Changing a minibinder against a DNA methylase

The target was a DNA methylase from Pseudomonadaceae, possibly just one domain of the enzyme.

Target sequence: MNKSISASDLGIHLKDADEGGLFKWFIASFLMGKRIQAEIAAQAYRVIVEKHGRDTPRKLGGCTHRQLVAMLGEAHYVRYDETTATRLLNLCKKLSDEYAGKIGQIQAASADRQTFEKRLLEFDGVGPKTLEIFMRDAAAVLY

Its site combined helices bearing Arg66, Glu82, Thr83 and Arg87 with loops bearing Lys34, Arg35, Arg79 and Tyr80. The binder was a 75-residue miniprotein with three helices.

Starting sequence: QTEADRIYDRLRPVHVAFEEMAERQDEEADRLGLPDDSPLVLTDAQQQAQALAKLAERFSPEEIAIYFAMKGIPV

The predicted pose of the binder on its target:
């Protein structure tokens, strides 16, 4: 499992806690948080976010399940493609419904970093590995 | 709704159930610190073969082929 892929490696800009960058990095971190080669996860990110323009919770969450599975297949992200597609939709829905579509609103609802991290873990499919990847680059701009 | 769409909708729940089980196995392997080459961790090929076997319990080879084609690997 390759942990060397950073937000900047994917062209994701986190400066000033940019909400667009935070969402994109959360999606990339989610995709890298499984037993899947990091390069395949990075390609899935590029296909979904860059090629198909699904770079906000509304745009990504507006995909059908089948559209997301097809995008994952395009990147050869096939090991967990059906469940990953479901979790991406659930992630976008939860973020939109509970946090106004913004990672920064999760932080605003959290008294400290520990609470913020616990709230991230409440997203379906976000485990300790996804959290580690996300915070590696996002902590510096959030805390 | 096409016949291919109906086939996709019928096969997907069975495939998802398999993926959820396989993912729990991966999560346990992560908890135990097992490397990717452990004999207790399925390779991608082994996992795919098990997924196909699970689908074949209920669906024809033609239906399975349509299902994977519908998953949209671009040519």
């Amino acid at each position: 499992m390759n942990k060397s892929i950073s937000a900047s490696d994917l062209g994701i800009h986190l400066k000033d806690a940019d909400e667009g960058g935070l969402f994109k990095w959360f999606i990339a971190s989610f995709l890298m948080g499984k037993r899947i080669q990091a390069e395949i996860a990075a390609q899935a990110y590029r296909v979904i976010v860059e090629k198909h323009g699904r770079d906000t919770p509304r745009k990504l969450g507006g995909c059908t399940h089948r559209q997301l599975v097809a995008m994952l297949g395009e990147a050869h992200y096939v090991r967990y493609d059906e469940t990953t597609a479901t979790r991406l939709l659930n992630l976008c829905k939860k973020l939109s419904d509970e946090y106004a579509g913004k990672i920064g609103q999760i932080q605003a609802a959290s008294a400290d970093r520990q609470t913020f991290e616990k709230r991230l873990l409440e997203f379906d499919g976000v485990g300790p590995k996804t959290l580690e990847i996300f915070m590696r680059d996002a902590a510096a701009v959030l805390y | 709704q096409t016949e291919a769409d109906r086939i996709y909708d019928r096969l997907r729940p069975v495939h998802v159930a398999f993926e959820e089980m396989a993912e729990r196995q991966d999560e346990e392997a992560d908890r135990l610190g097992l490397p990717d080459d452990s004999p207790l961790v399925l390779t991608d090929a082994q996992q795919q073969a098990q997924a196909l076997a699970k689908l074949a319990e209920r669906f024809s080879p033609e239906e399975i082929a349509i299902y994977f084609a519908m998953k949209g690997i671009p040519v």

All structures and binding outcomes here were predicted, with no affinity measurements behind them. Each variant was made from, and compared with, the best design so far, called the template. Changed positions always belong to the binder.

A22S, in helix 1, was predicted to improve binding and became the template. Serine kept alanine's backbone hydrogen bond to target Tyr80 and also rested against that residue, so a closer fit may explain the gain.

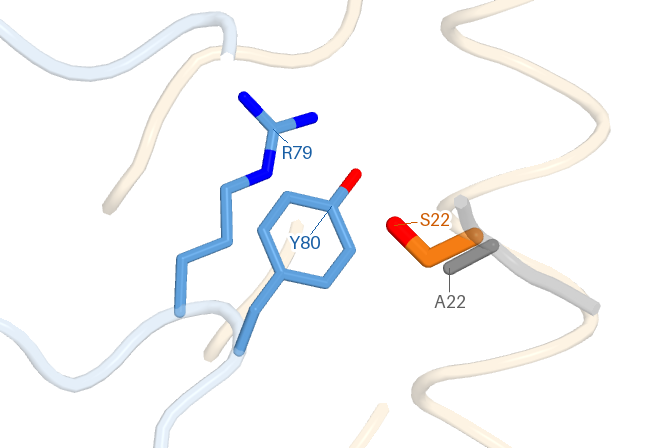
A22S beside target Arg79 and Tyr80, with the old side chain gray, the new one orange and target residues blue. Only one of the repeated predictions is pictured each time, with dashes for its possible hydrogen bonds; the text goes by what most predictions agree on, which may be fewer bonds.

S22D/L34G was predicted to impair binding severely and was dropped. Asp22 met target Tyr80 as serine had, but Gly34 lost leucine's backbone hydrogen bond to target Arg35. Salt bridges from binder Asp36 and Asp44 also disappeared. Glycine may have loosened the loop, though neither change was tested alone.

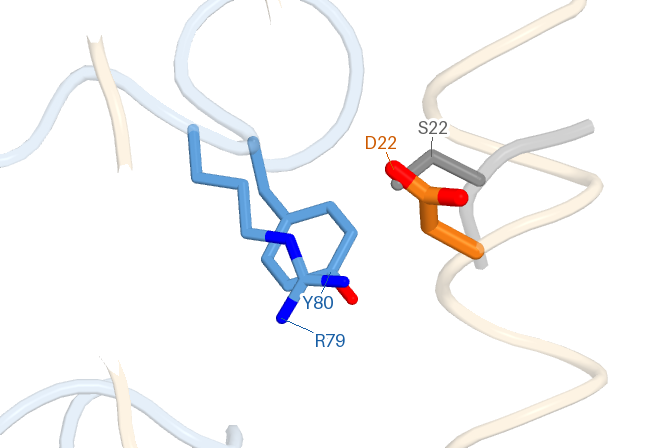
S22D beside target Arg79 and Tyr80.

With D44Q, predicted binding was reduced, and the template stayed. In helix 2, aspartate had formed a salt bridge with target Arg79, whereas glutamine only lay against Val78 and Arg79. That contact apparently could not replace the charge pairing.

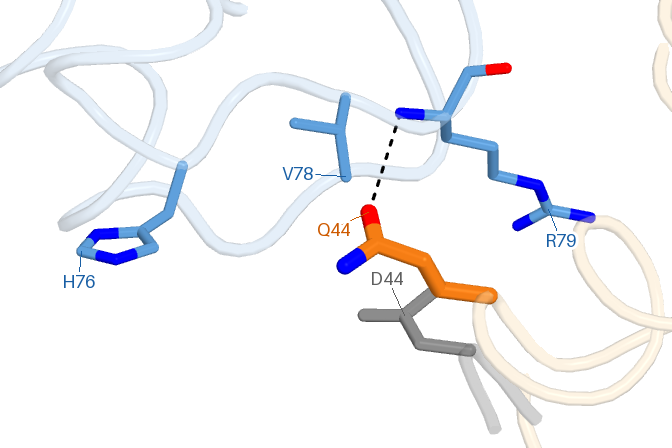
D44Q near target His76, Val78 and Arg79.

S22W was predicted to be neutral and was not kept. Tryptophan preserved the contacts with target Tyr80 and reached Arg79 too, suggesting room for bulk here but no reward for it.

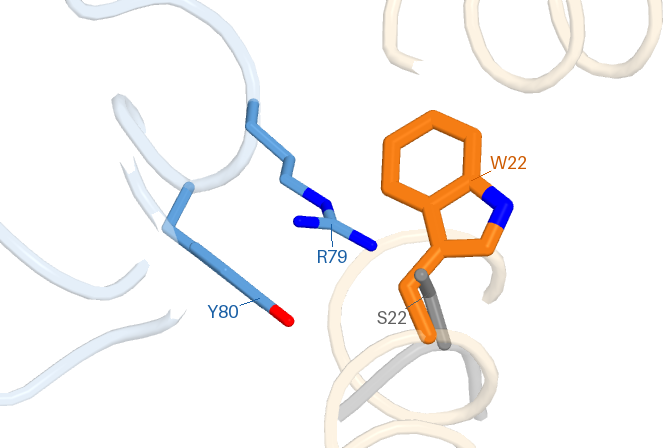
S22W beside target Arg79 and Tyr80.

D26Y/D30S was predicted to be strongly deleterious and was discarded. Tyr26 still touched target Arg35 but lacked aspartate's salt bridge to Arg79 and hydrogen bond to Tyr80. Ser30 gave up the salt bridge to Arg35. Removing both helix 1 acids from beside these arginines probably caused the loss, in unknown shares.

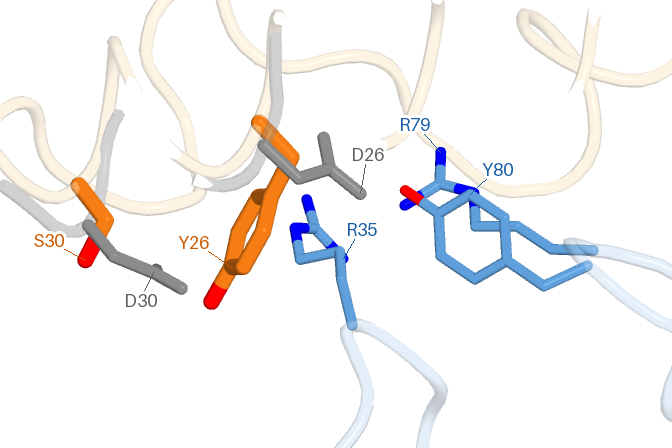
D26Y/D30S near target Arg35, Arg79 and Tyr80.

For D5N, predicted binding was sharply reduced, so Asp5 stayed. Its salt bridge to target Arg66, near the start of helix 1, became a hydrogen bond. Asparagine is almost the same size as aspartate but uncharged, which points to charge as the important property.

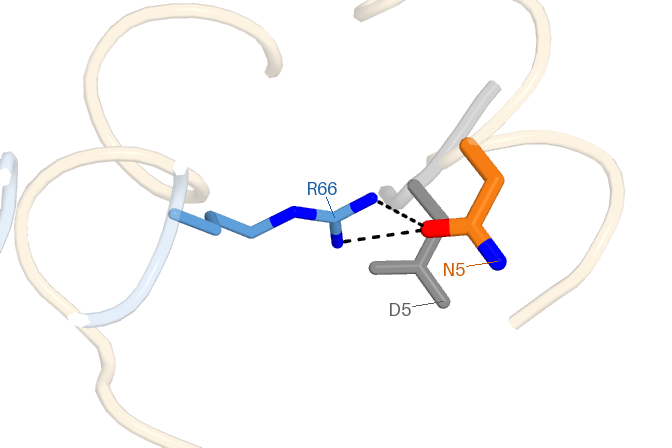
D5N beside target Arg66.

F68Y was predicted to be beneficial and joined the template. Neither ring made a lasting target contact from this helix 3 position. Binder Gln48 newly touched target Val78 and hydrogen-bonded to its backbone, so the effect may have been indirect.

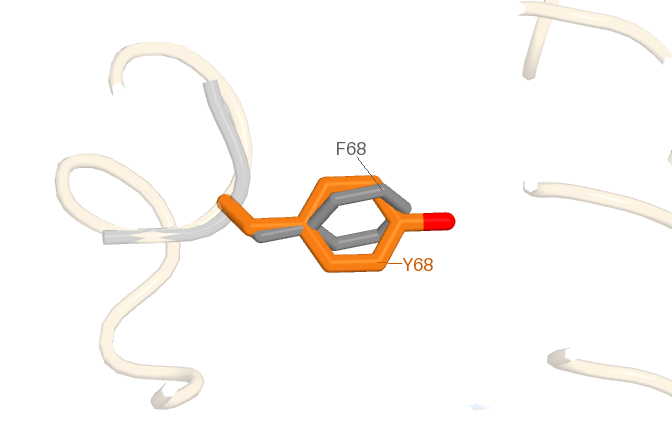
F68Y, with no target residue close enough to be drawn.

E23L/D36W was predicted to impair binding and was set aside. Leu23 lay against target Tyr80 and Thr83 but lost glutamate's salt bridges to Lys34 and Arg87. In the binder's loop, Trp36 traded a salt bridge to target Arg35 for contact with Lys34, Arg35 and Lys129. Together, the hydrophobic replacements seemed a poor match for these basic residues.

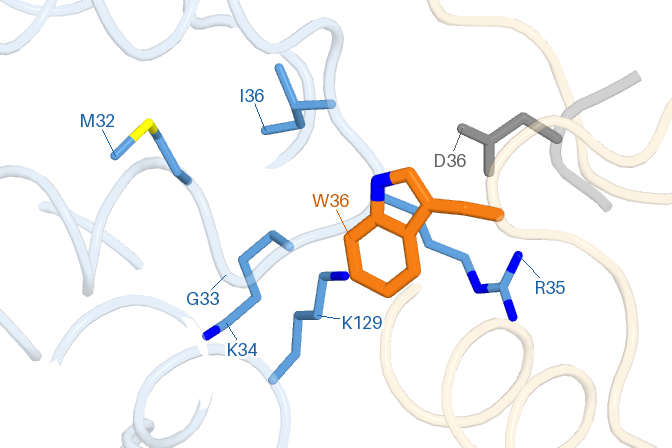
D36W near target Lys34, Arg35 and Lys129, with the old binder laid onto the new pose.

With R12M/Q47D, predicted binding was improved, and both changes were carried forward. Met12 in helix 1 stayed against target Glu82, giving up arginine's salt bridge to it and hydrogen bond to His65. In helix 2, Asp47 replaced glutamine's hydrogen bond to the backbone of target Arg79 with a salt bridge to its side chain. That pairing was a plausible source of the gain, but neither change was isolated.

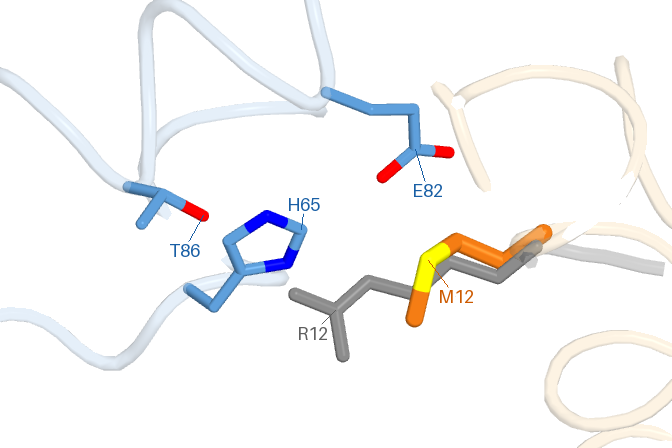
R12M near target His65, Glu82 and Thr86.

K71H was predicted to be deleterious and was not adopted. From helix 3, lysine had formed salt bridges with target Asp81 and Glu82. Histidine kept the contact with Val69 but offered only a hydrogen bond to Glu82. Being shorter and mostly uncharged, it probably suited this acidic patch less well.

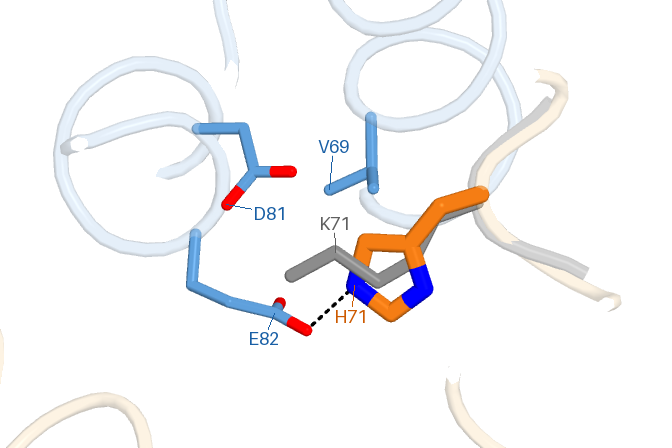
K71H near target Val69, Asp81 and Glu82.

Predicted binding was greatly reduced by E19L/D44V, which was discarded. Leu19 in helix 1 remained against target Tyr80, Glu82 and Thr83, but could not make glutamate's hydrogen bonds to Thr83 and to the backbone of Glu82 and Thr83. Val44 lost the salt bridge to target Arg79. Both losses may have contributed.

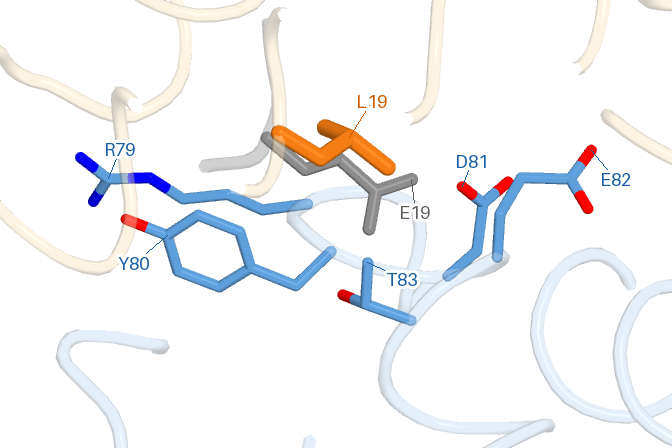
E19L beside the target stretch from Arg79 to Thr83.

D5E left predicted binding unchanged, and the template kept aspartate. Glutamate retained the salt bridge to target Arg66, though not the backbone hydrogen bond the template now made there. Alongside D5N, this suggested that charge mattered more than length.

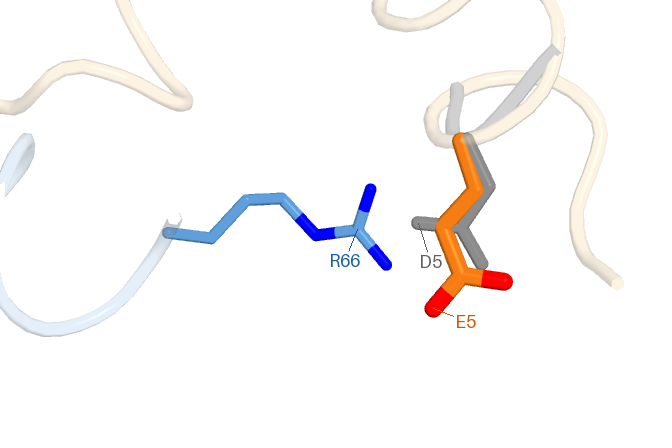
D5E beside target Arg66.

L42F/G72A, both in loops, was predicted to impair binding and was dropped. Phenylalanine, like leucine, only grazed target Arg79. Ala72 lost glycine's backbone hydrogen bond to target Glu74, and binder Asp44 lost its salt bridge to Arg79. The contacts did not reveal which change was responsible.

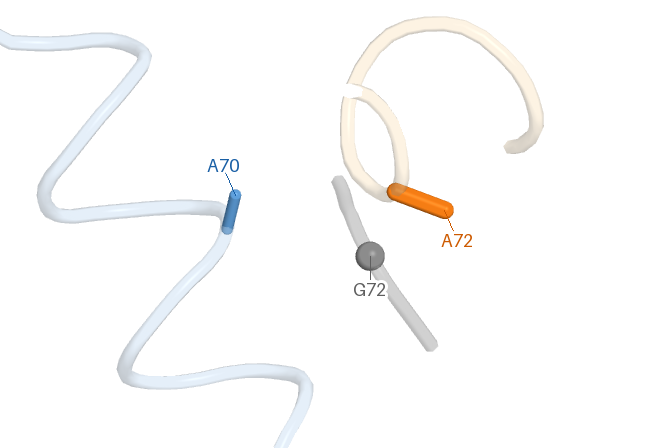
G72A near target Ala70.

For Q48R, predicted binding was essentially unchanged, so the template stood. Glutamine in helix 2 had touched target Val78, while arginine found no stable partner. That contact apparently contributed little.

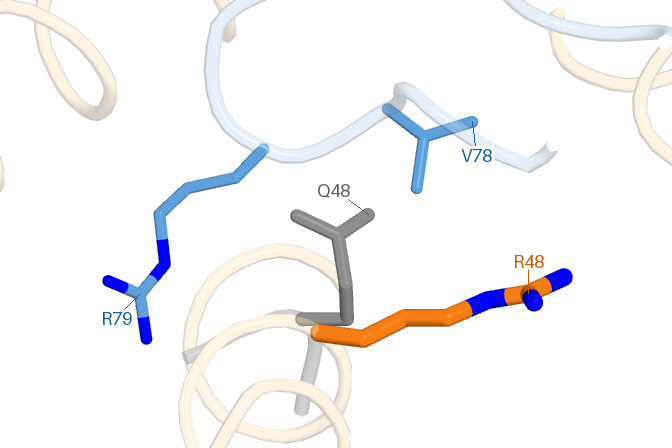
Q48R near target Val78 and Arg79.

E19D was predicted to be highly deleterious and was not kept. Aspartate still hydrogen-bonded to the backbone of target Glu82 and Thr83, but lost the bond to the Thr83 side chain and the snug fit against Glu82. Backbone hydrogen bonds from binder Ser22 and Glu23 to target Tyr80 also vanished. With charge preserved, glutamate's extra reach seemed to be what mattered.

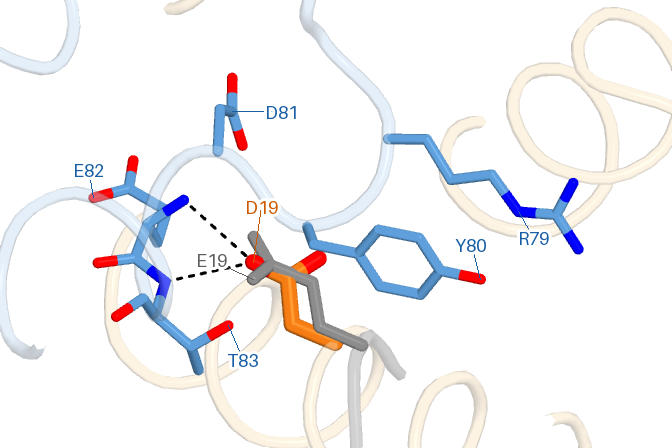
E19D beside the target stretch from Arg79 to Thr83.

G72R was predicted to be neutral, and glycine stayed. Arginine lost the backbone hydrogen bond to target Glu74 but settled against Ala70 and Glu74. That bond therefore appeared replaceable.

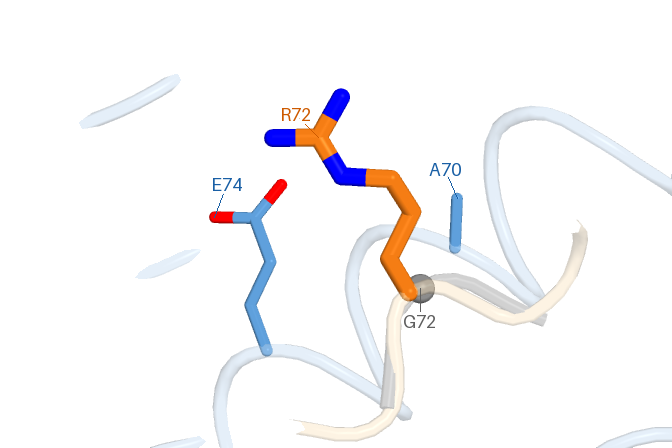
G72R near target Ala70 and Glu74.

L42I made no real difference to predicted binding and was left out. Both side chains merely brushed target Arg79, consistent with a peripheral position.

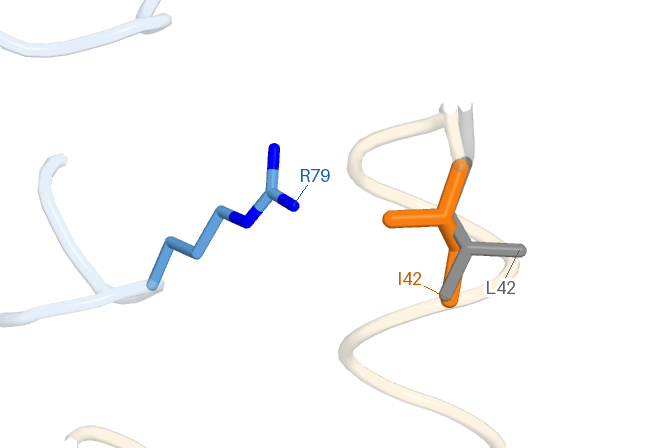
L42I near target Arg79.

Predicted binding was about the same with P74L, which was not retained. Leucine lost proline's loop contacts with target Glu74 and His76, and binder Gly72 lost its backbone hydrogen bond. This edge of the interface seemed to carry little weight.

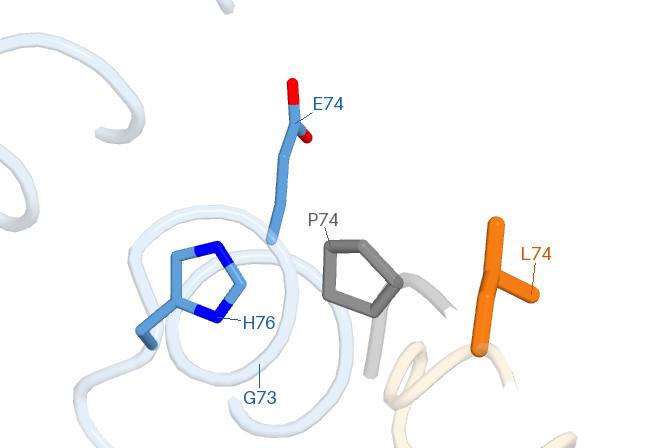
P74L near target Gly73, Glu74 and His76.

The best design overall combined A22S, F68Y, R12M and Q47D. It was predicted to bind far better than the start, with a confidently modelled interface.

Final sequence: QTEADRIYDRLMPVHVAFEEMSERQDEEADRLGLPDDSPLVLTDAQDQAQALAKLAERFSPEEIAIYYAMKGIPV

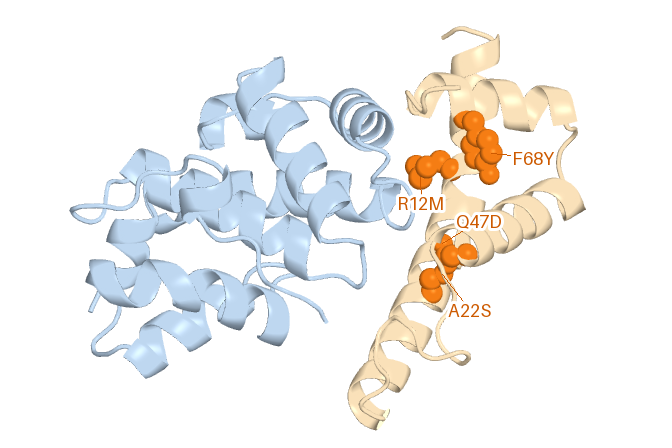
The final complex, with the target pale blue, the binder pale orange and side chains that differ from the start as orange spheres.

Against this target, the predictions favored acidic binder residues facing the arginines and a lysine facing the acidic patch. The clearest cases were aspartate or glutamate at position 5 for target Arg66, Asp44 for target Arg79, and Lys71 for target Asp81 and Glu82. Position 19 needed glutamate's length and hydrogen bonding at target Glu82 and Thr83. Support for binder Glu23, Asp26, Asp30, Asp36 and Asp47, which met target Lys34, Arg35, Arg79 and Arg87, came only from paired changes, as did support for Met12.

The predictions also preferred serine to alanine at position 22, beside target Tyr80, where tryptophan did about as well, and tyrosine at 68 for reasons that remained unclear. Binder positions 42, 48, 72 and 74 each tolerated a single change without gain. The main things to avoid, by these predictions, were shortening Glu19 and trading the binder's acidic contacts for uncharged ones, even when the new side chain touched more of the target.